# Fitting a minibinder to phospholipase A2 inhibitor CNF

How can a small protein cover exposed hydrophobic side chains when polar and charged groups lie among them? This site on phospholipase A2 inhibitor CNF, from Crotalus durissus terrificus, combines strands rich in leucine and isoleucine with loops bearing phenylalanine, glutamate and arginine.

Target sequence: RSCDFCHNIGKDCDGYEEECSSPEDVCGKVLLEISSASLSVRTVHKNCFSSSICKLGQFDVNIGHHSYIRGRINCCEKELCEDQPFPGLPLSKPNGYYCPGAIGLFTKDSTEYEAICKGTETKCINIVGHRYEQFPGDISYNLKGCVSSCPLLSLSNATFEQNRNYLEKVECKDAIRLASL

Starting binder, 82 residues: MSFVEKIRELVLKIIYKIKREYPGEEYISAKEATKIQEEVSKEFNDKDAIASIEKLFRELFKDDPEGYYNIEDLIHIMIIAV

A model of the two together, with the target as the first chain:
Amino acid sequence: RSCDFCHNIGKDCDGYEEECSSPEDVCGKVLLEISSASLSVRTVHKNCFSSSICKLGQFDVNIGHHSYIRGRINCCEKELCEDQPFPGLPLSKPNGYYCPGAIGLFTKDSTEYEAICKGTETKCINIVGHRYEQFPGDISYNLKGCVSSCPLLSLSNATFEQNRNYLEKVECKDAIRLASL
Amino acid sequence: MSFVEKIRELVLKIIYKIKREYPGEEYISAKEATKIQEEVSKEFNDKDAIASIEKLFRELFKDDPEGYYNIEDLIHIMIIAV
């Protein structure tokens, strides 16, 4: 199967058609919203995706300190890929749980802080890995925060190795209950 | 090298120049960050990648182009975006 491949800032992109590496992959579109304190940006990606990625449908990571990553995944036949709106963030209330929060580039271990979980976020994610880049070489990273579900089962090592990502730790466990609740 | 790999390379070069020119600093202005982006872009040989990164910087700073931004926040959002 052949799909469109592109990436850009905003909610649309134009790209080129290429054959998927797996015959079972489907075409899809991912909209990302990334916020870090006072900065935010939306990006769009079109690619081939596995059925497990497509079944995920969305993911949200609350890093704390007004920082988050949100994704909406729409897999389709080429002729029916419509943009899905990002629902505006409802103001979710603290839900009585917390997780370690952290985000770091060029390090596998960043200073943790308390990420206040909100709404349906009852799990803590902890990801440590590295990515090979032509420049400047291997780059370590880590990410911790609150999530509503553990997305780890939809990831495959072959997909990450094709993107030159190597995960050293992928943990997802129950969030910590605040004692006063 | 794919288009995604080119924009990522450009972003990483911008990040390294920010870290080299602002060592130990916590904040950078939108103007200072944009100047660094422009300087790195002048040496980069891919007009489409440059246009994409120029769009990223315009979107990041559109609400407060006179603002000061935490350097780590800026670095993280740039690398996640590409």

Every structure and outcome here reflects how a prediction model sees the interface, and none comes from an experiment. Each step mutates the parent, the best design so far, and is compared with it.

## Y16K

Problem: What follows when lysine replaces this tyrosine in binder helix 1?

Solution: Y16K is a far poorer predicted binder and is dropped. The tyrosine lies against target F106, F135 and P136, whereas lysine finds no lasting partner. Binder L12 and K13 also lose contacts. A flexible, charged chain probably cannot replace a ring in this nonpolar patch.

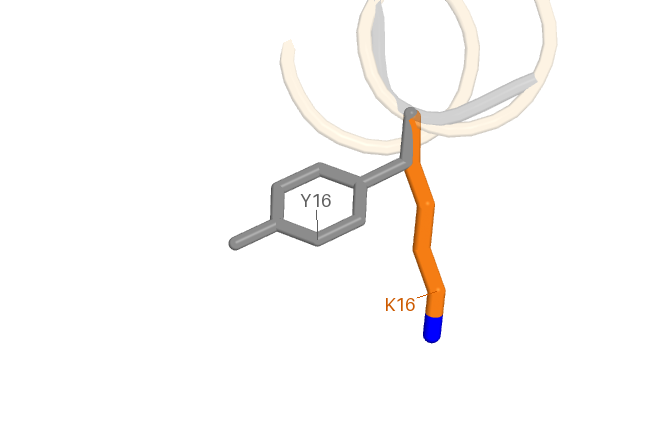
Y16K with the old binder overlaid on the new pose, old side chain gray and new orange; target residues, blue in close-ups, are too distant to appear. Each close-up shows one of several predicted models, with close polar atoms joined by dashes; the text follows the consensus of the predictions, so the two can differ.

## L12I

Problem: Does moving a side-chain branch matter here in helix 1?

Solution: L12I leaves predicted binding about the same, so the parent stays. Both isomers touch target E133, F135, P136 and I139, suggesting that either shape can cover this surface.

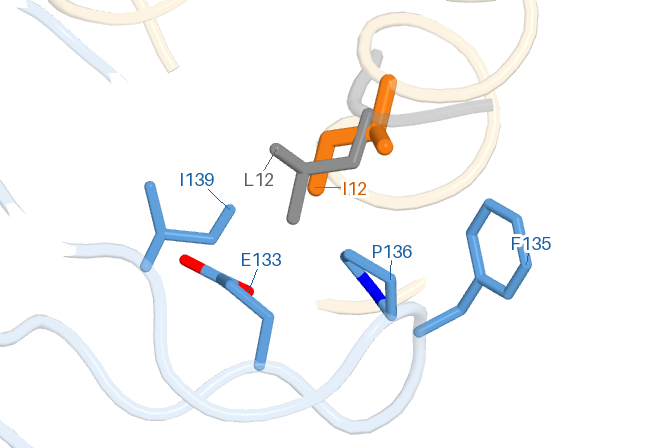
L12I beside target E133, F135, P136 and I139.

## I79Y

Problem: How does tyrosine compare with isoleucine at this helix 4 position?

Solution: I79Y is predicted to improve binding and becomes the parent. Isoleucine touches target L105. Tyrosine keeps that contact and also reaches target E133, packing against it and forming a hydrogen bond. A ring tipped with a hydroxyl plausibly suits this boundary between nonpolar and charged surface.

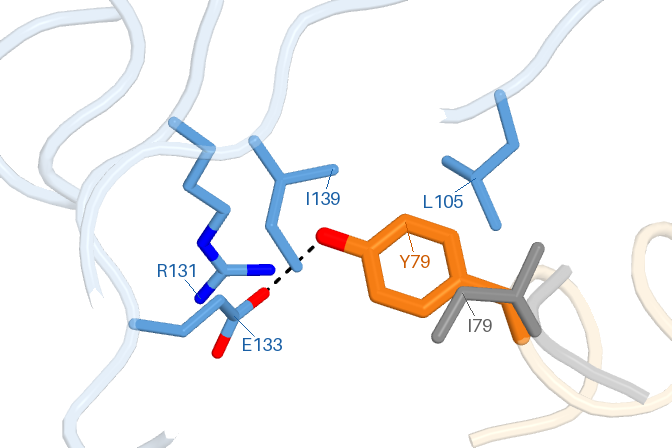
I79Y with target L105, R131, E133 and I139.

## I15M

Problem: What does flexible methionine do in helix 1?

Solution: I15M is level with the parent by the score and is not kept. Either side chain rests on target F106, so methionine seems to offer an equivalent hydrophobic contact.

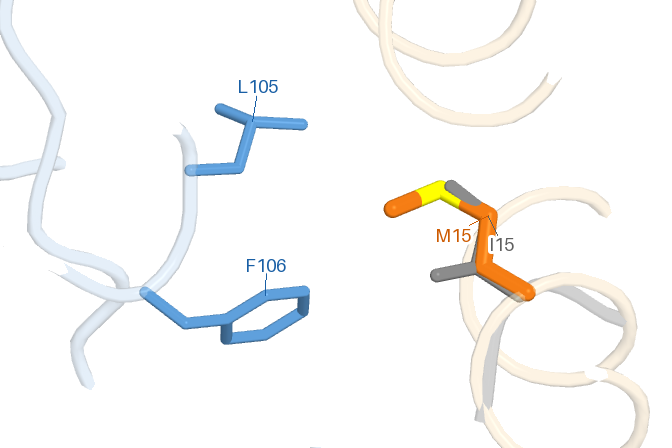
I15M near target L105 and F106.

## I7L+I75F

Problem: What comes of pairing hydrophobic swaps in helices 1 and 4?

Solution: Expected affinity hardly moves with I7L+I75F, and the parent stands. Leucine meets target H7 as isoleucine does. Binder position 75 only grazes target L105 and F106, even with the larger ring.

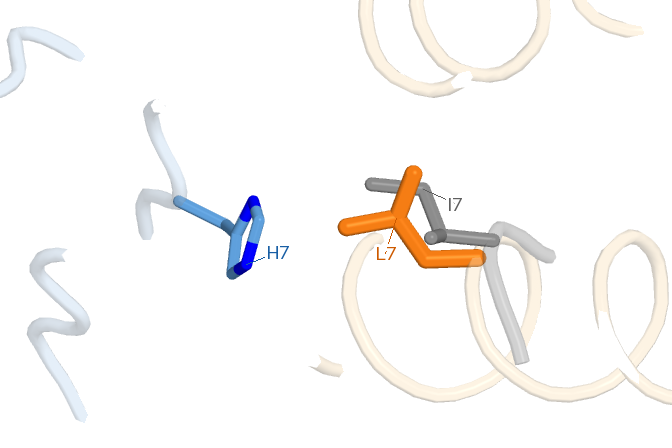
I7L beside target H7.

## I75F+I77V

Problem: What if one helix 4 side chain grows while another shrinks?

Solution: I75F+I77V is a comparable predicted binder and is set aside. Binder F75 remains at the fringe. At position 77, valine keeps target L39 and trades target I34 and S40 for S36 and V41, perhaps an even exchange.

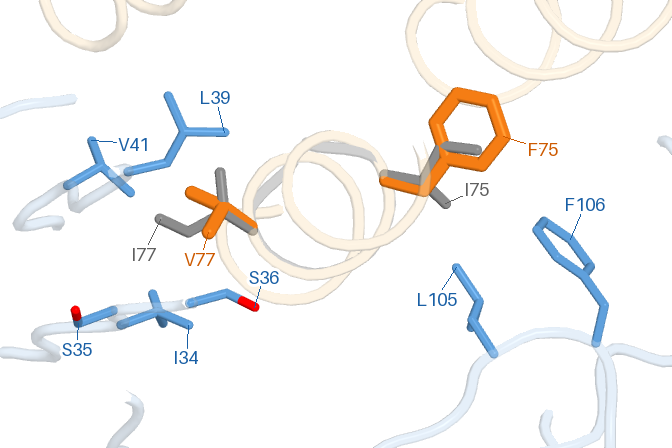
I75F+I77V among target I34, S36, L39, V41, L105 and F106.

## H76I

Problem: How does a nonpolar replacement for this helix 4 histidine fare?

Solution: H76I has little effect on predicted binding, leaving the parent in place. Histidine contacts target I103, and isoleucine contacts both I103 and G104. The polar ring therefore appears dispensable.

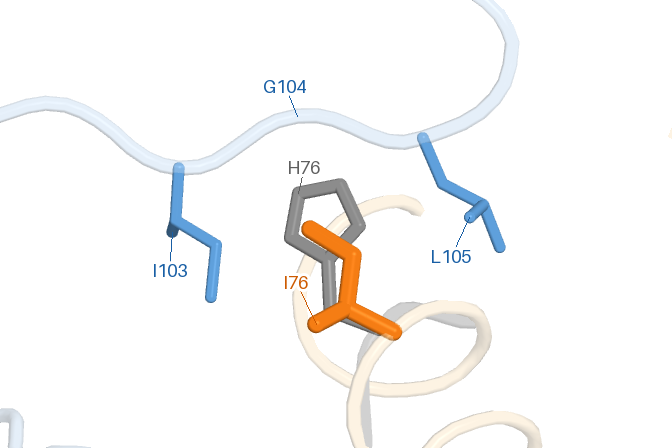
H76I with target I103, G104 and L105.

## H76D

Problem: And how does aspartate fare at the same position?

Solution: H76D is expected to reduce affinity sharply and is discarded. Aspartate leaves target I103 to touch target L105 and hydrogen-bond to its backbone. Elsewhere, binder R8 loses its salt bridge to target E133. The new bond probably cannot repay the cost of stripping water from a carboxylate amid hydrophobic residues.

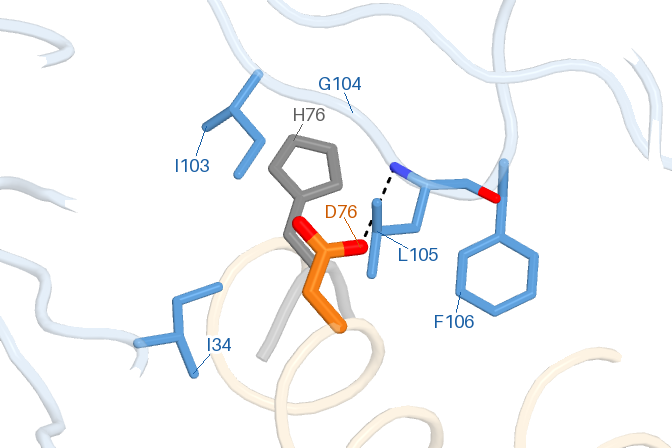
H76D with target I34, I103, G104, L105 and F106.

## Y79R

Problem: What happens with arginine at position 79 in helix 4?

Solution: Y79R is far inferior by the score, so tyrosine stays. The packing against target L105 and the hydrogen bond to target E133 disappear, and the binder shifts its pose. Although arginine could in principle pair with that glutamate, it holds no stable contact. Loss of the ring's fit is a likely cause.

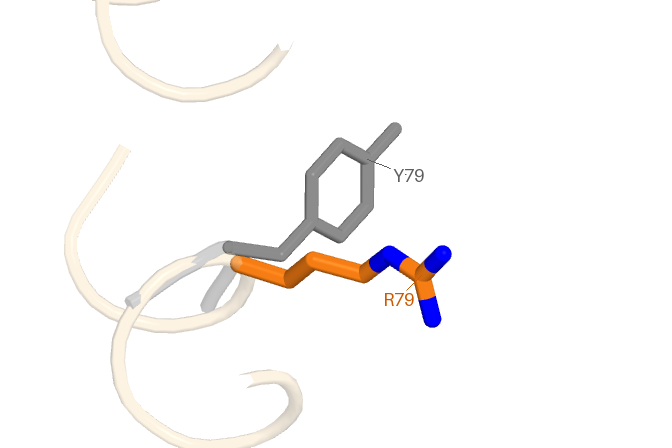
Y79R with the old binder overlaid on the new pose and no target residue near enough to draw.

## S52V+I75F

Problem: What results from valine in helix 3 together with phenylalanine in helix 4?

Solution: S52V+I75F is a slightly better predicted binder, and both mutations are carried forward. Serine only brushes target H7, while valine settles against target N8 and I9. Binder F75 still just skims target L105 and F106. Added nonpolar contact at position 52 may help, but this step alone cannot divide the credit.

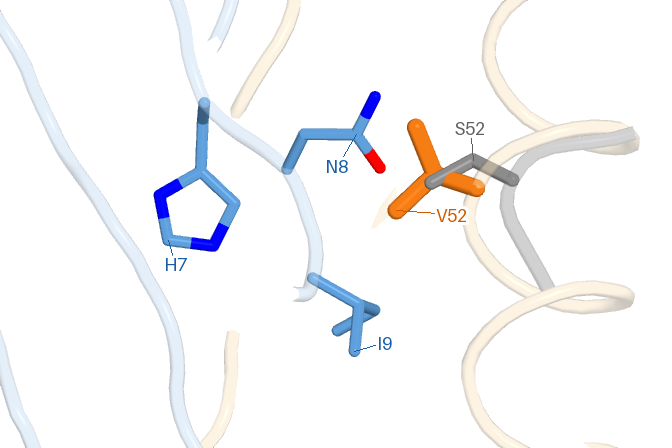
S52V beside target H7, N8 and I9.

## I77V

Problem: What does shortening this helix 4 isoleucine do on its own?

Solution: With I77V, predicted affinity is about unchanged, and the parent is retained. Valine again gives up target I34 and S40, gains S36, and keeps L39 and V41. Either branched side chain seems adequate for these strands.

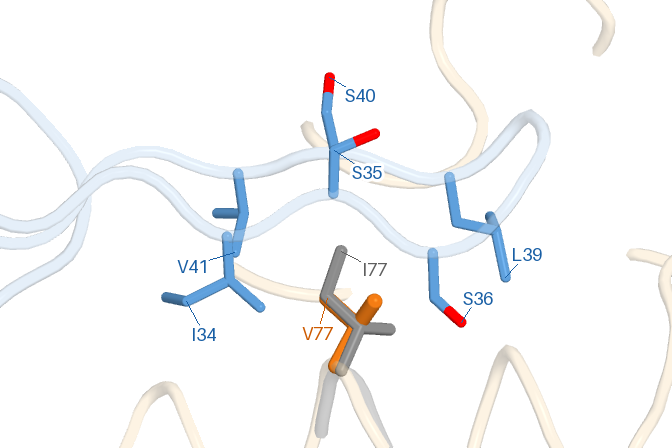
I77V among target I34, S35, S36, L39, S40 and V41.

## M1T

Problem: Does the residue at the binder's N-terminal loop matter?

Solution: M1T roughly ties with the parent by the score and is not adopted. Methionine touches target Q134, whereas threonine has no persistent partner, so that contact probably contributes little.

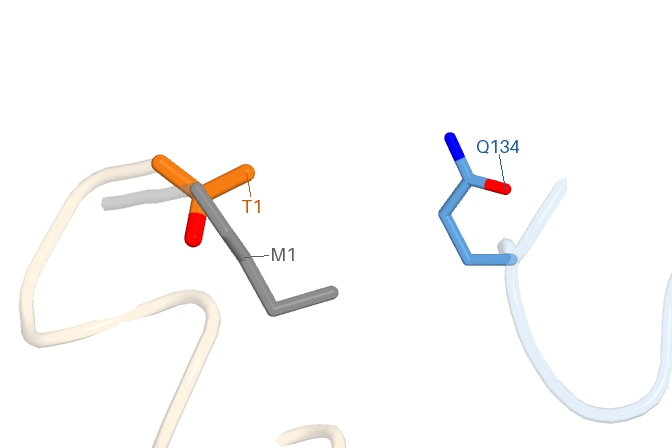
M1T near target Q134.

## Y79D

Problem: How does a short, acidic side chain behave at position 79?

Solution: Y79D is predicted to impair binding and is dropped. Aspartate still touches target L105 and forms a salt bridge with target R131, but loses tyrosine's contacts with target E133 and I139. The ion pair apparently cannot make up for the ring and its hydrogen bond.

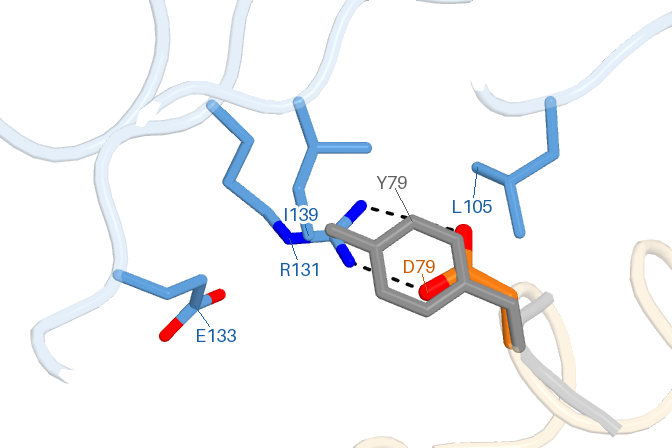
Y79D with target L105, R131, E133 and I139.

## Y16W

Problem: What does a larger ring do at position 16 in helix 1?

Solution: Y16W is expected to leave affinity much as it is, so the parent stays. Tryptophan covers target F106, F135 and P136, just as tyrosine does. Set beside the lysine result, this suggests that an aromatic face matters more than the hydroxyl.

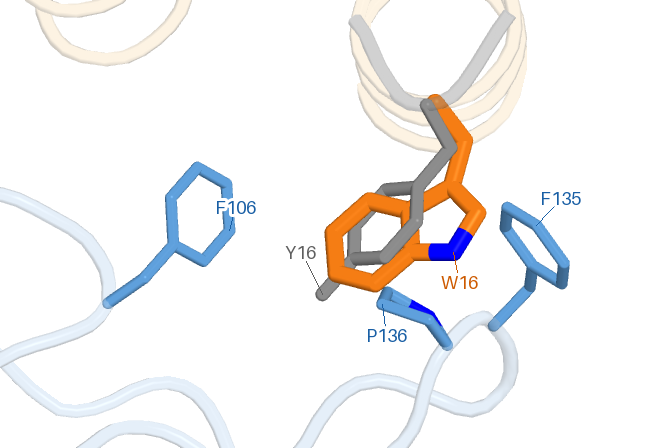
Y16W beside target F106, F135 and P136.

## A81S

Problem: What is the effect of adding a hydroxyl near the end of helix 4?

Solution: A81S makes no clear difference to predicted binding and is left out. Both residues hydrogen-bond to target H7 through their own backbone, which likely explains the tolerance.

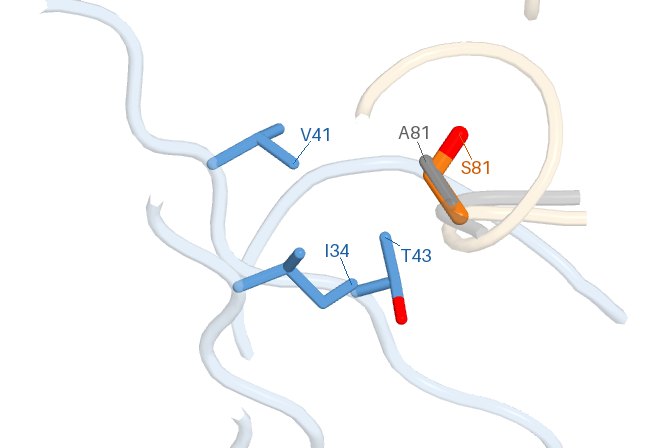
A81S near target I34, V41 and T43.

## I15Y

Problem: How does an aromatic side chain fare at position 15 in helix 1?

Solution: I15Y is a poorer predicted binder, so isoleucine remains. Both touch target F106, so the local contact does not explain the result. In helix 4, binder D73 loses its hydrogen bond to target S36, and binder I77 parts from target I34. Since methionine is tolerated, the rigid, bulkier ring may disturb how the helices sit.

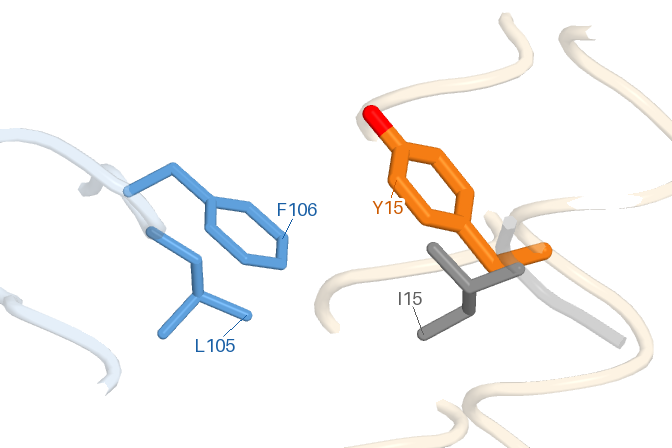
I15Y near target L105 and F106.

## I7L

Problem: What does this helix 1 isomer swap do as a single mutation?

Solution: I7L is slightly superior by the score and is kept. Both residues lie against target H7, and the contacts offer no explanation for the gain. The same mutation is neutral when paired with I75F on an earlier parent, so its benefit may depend on context.

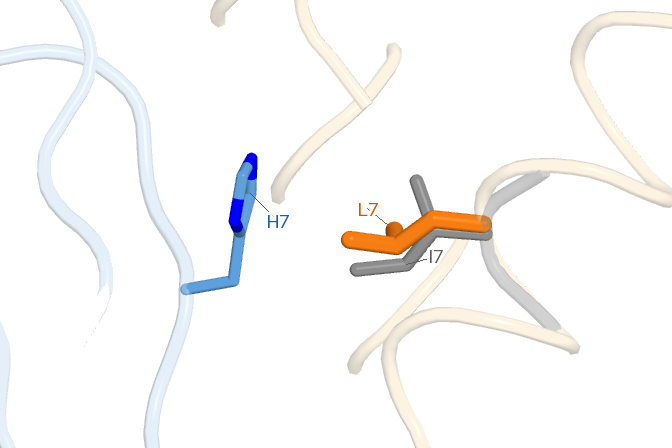
I7L with target H7.

## I7L+S52V+I75F+I79Y

The best design overall carries these four mutations. It is a far better predicted binder than the start, and its interface is modelled with confidence.

Final sequence: MSFVEKLRELVLKIIYKIKREYPGEEYISAKEATKIQEEVSKEFNDKDAIAVIEKLFRELFKDDPEGYYNIEDLFHIMYIAV

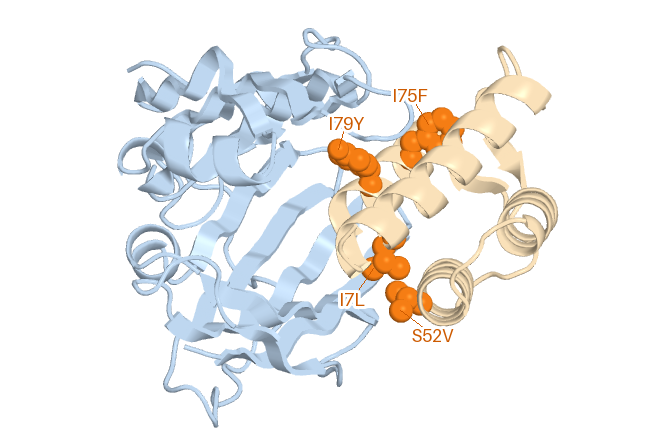
The final complex, with the target pale blue, the binder pale orange and the side chains of I7L+S52V+I75F+I79Y as orange spheres.

## What this target wants

The predictions favor aromatic residues at two binder positions. At 16, tyrosine or tryptophan covers target F106, F135 and P136. At 79, tyrosine combines packing against target L105 with a hydrogen bond to target E133.

Around these, they favor moderately sized, mostly nonpolar side chains: leucine or isoleucine at 12, isoleucine or methionine at 15, histidine or isoleucine at 76, and isoleucine or valine at 77. Leucine at 7 adds a little, as does valine at 52 paired with phenylalanine at 75. Binder L56, L60, F61, L74 and I80 cover the target's hydrophobic strands in the model, though no step tests them.

The substitutions to avoid are lysine at 16, aspartate at 76, arginine or aspartate at 79, and tyrosine at 15. In these predictions, putting a charge in place of a packed ring is costly even when it gains a hydrogen bond or salt bridge.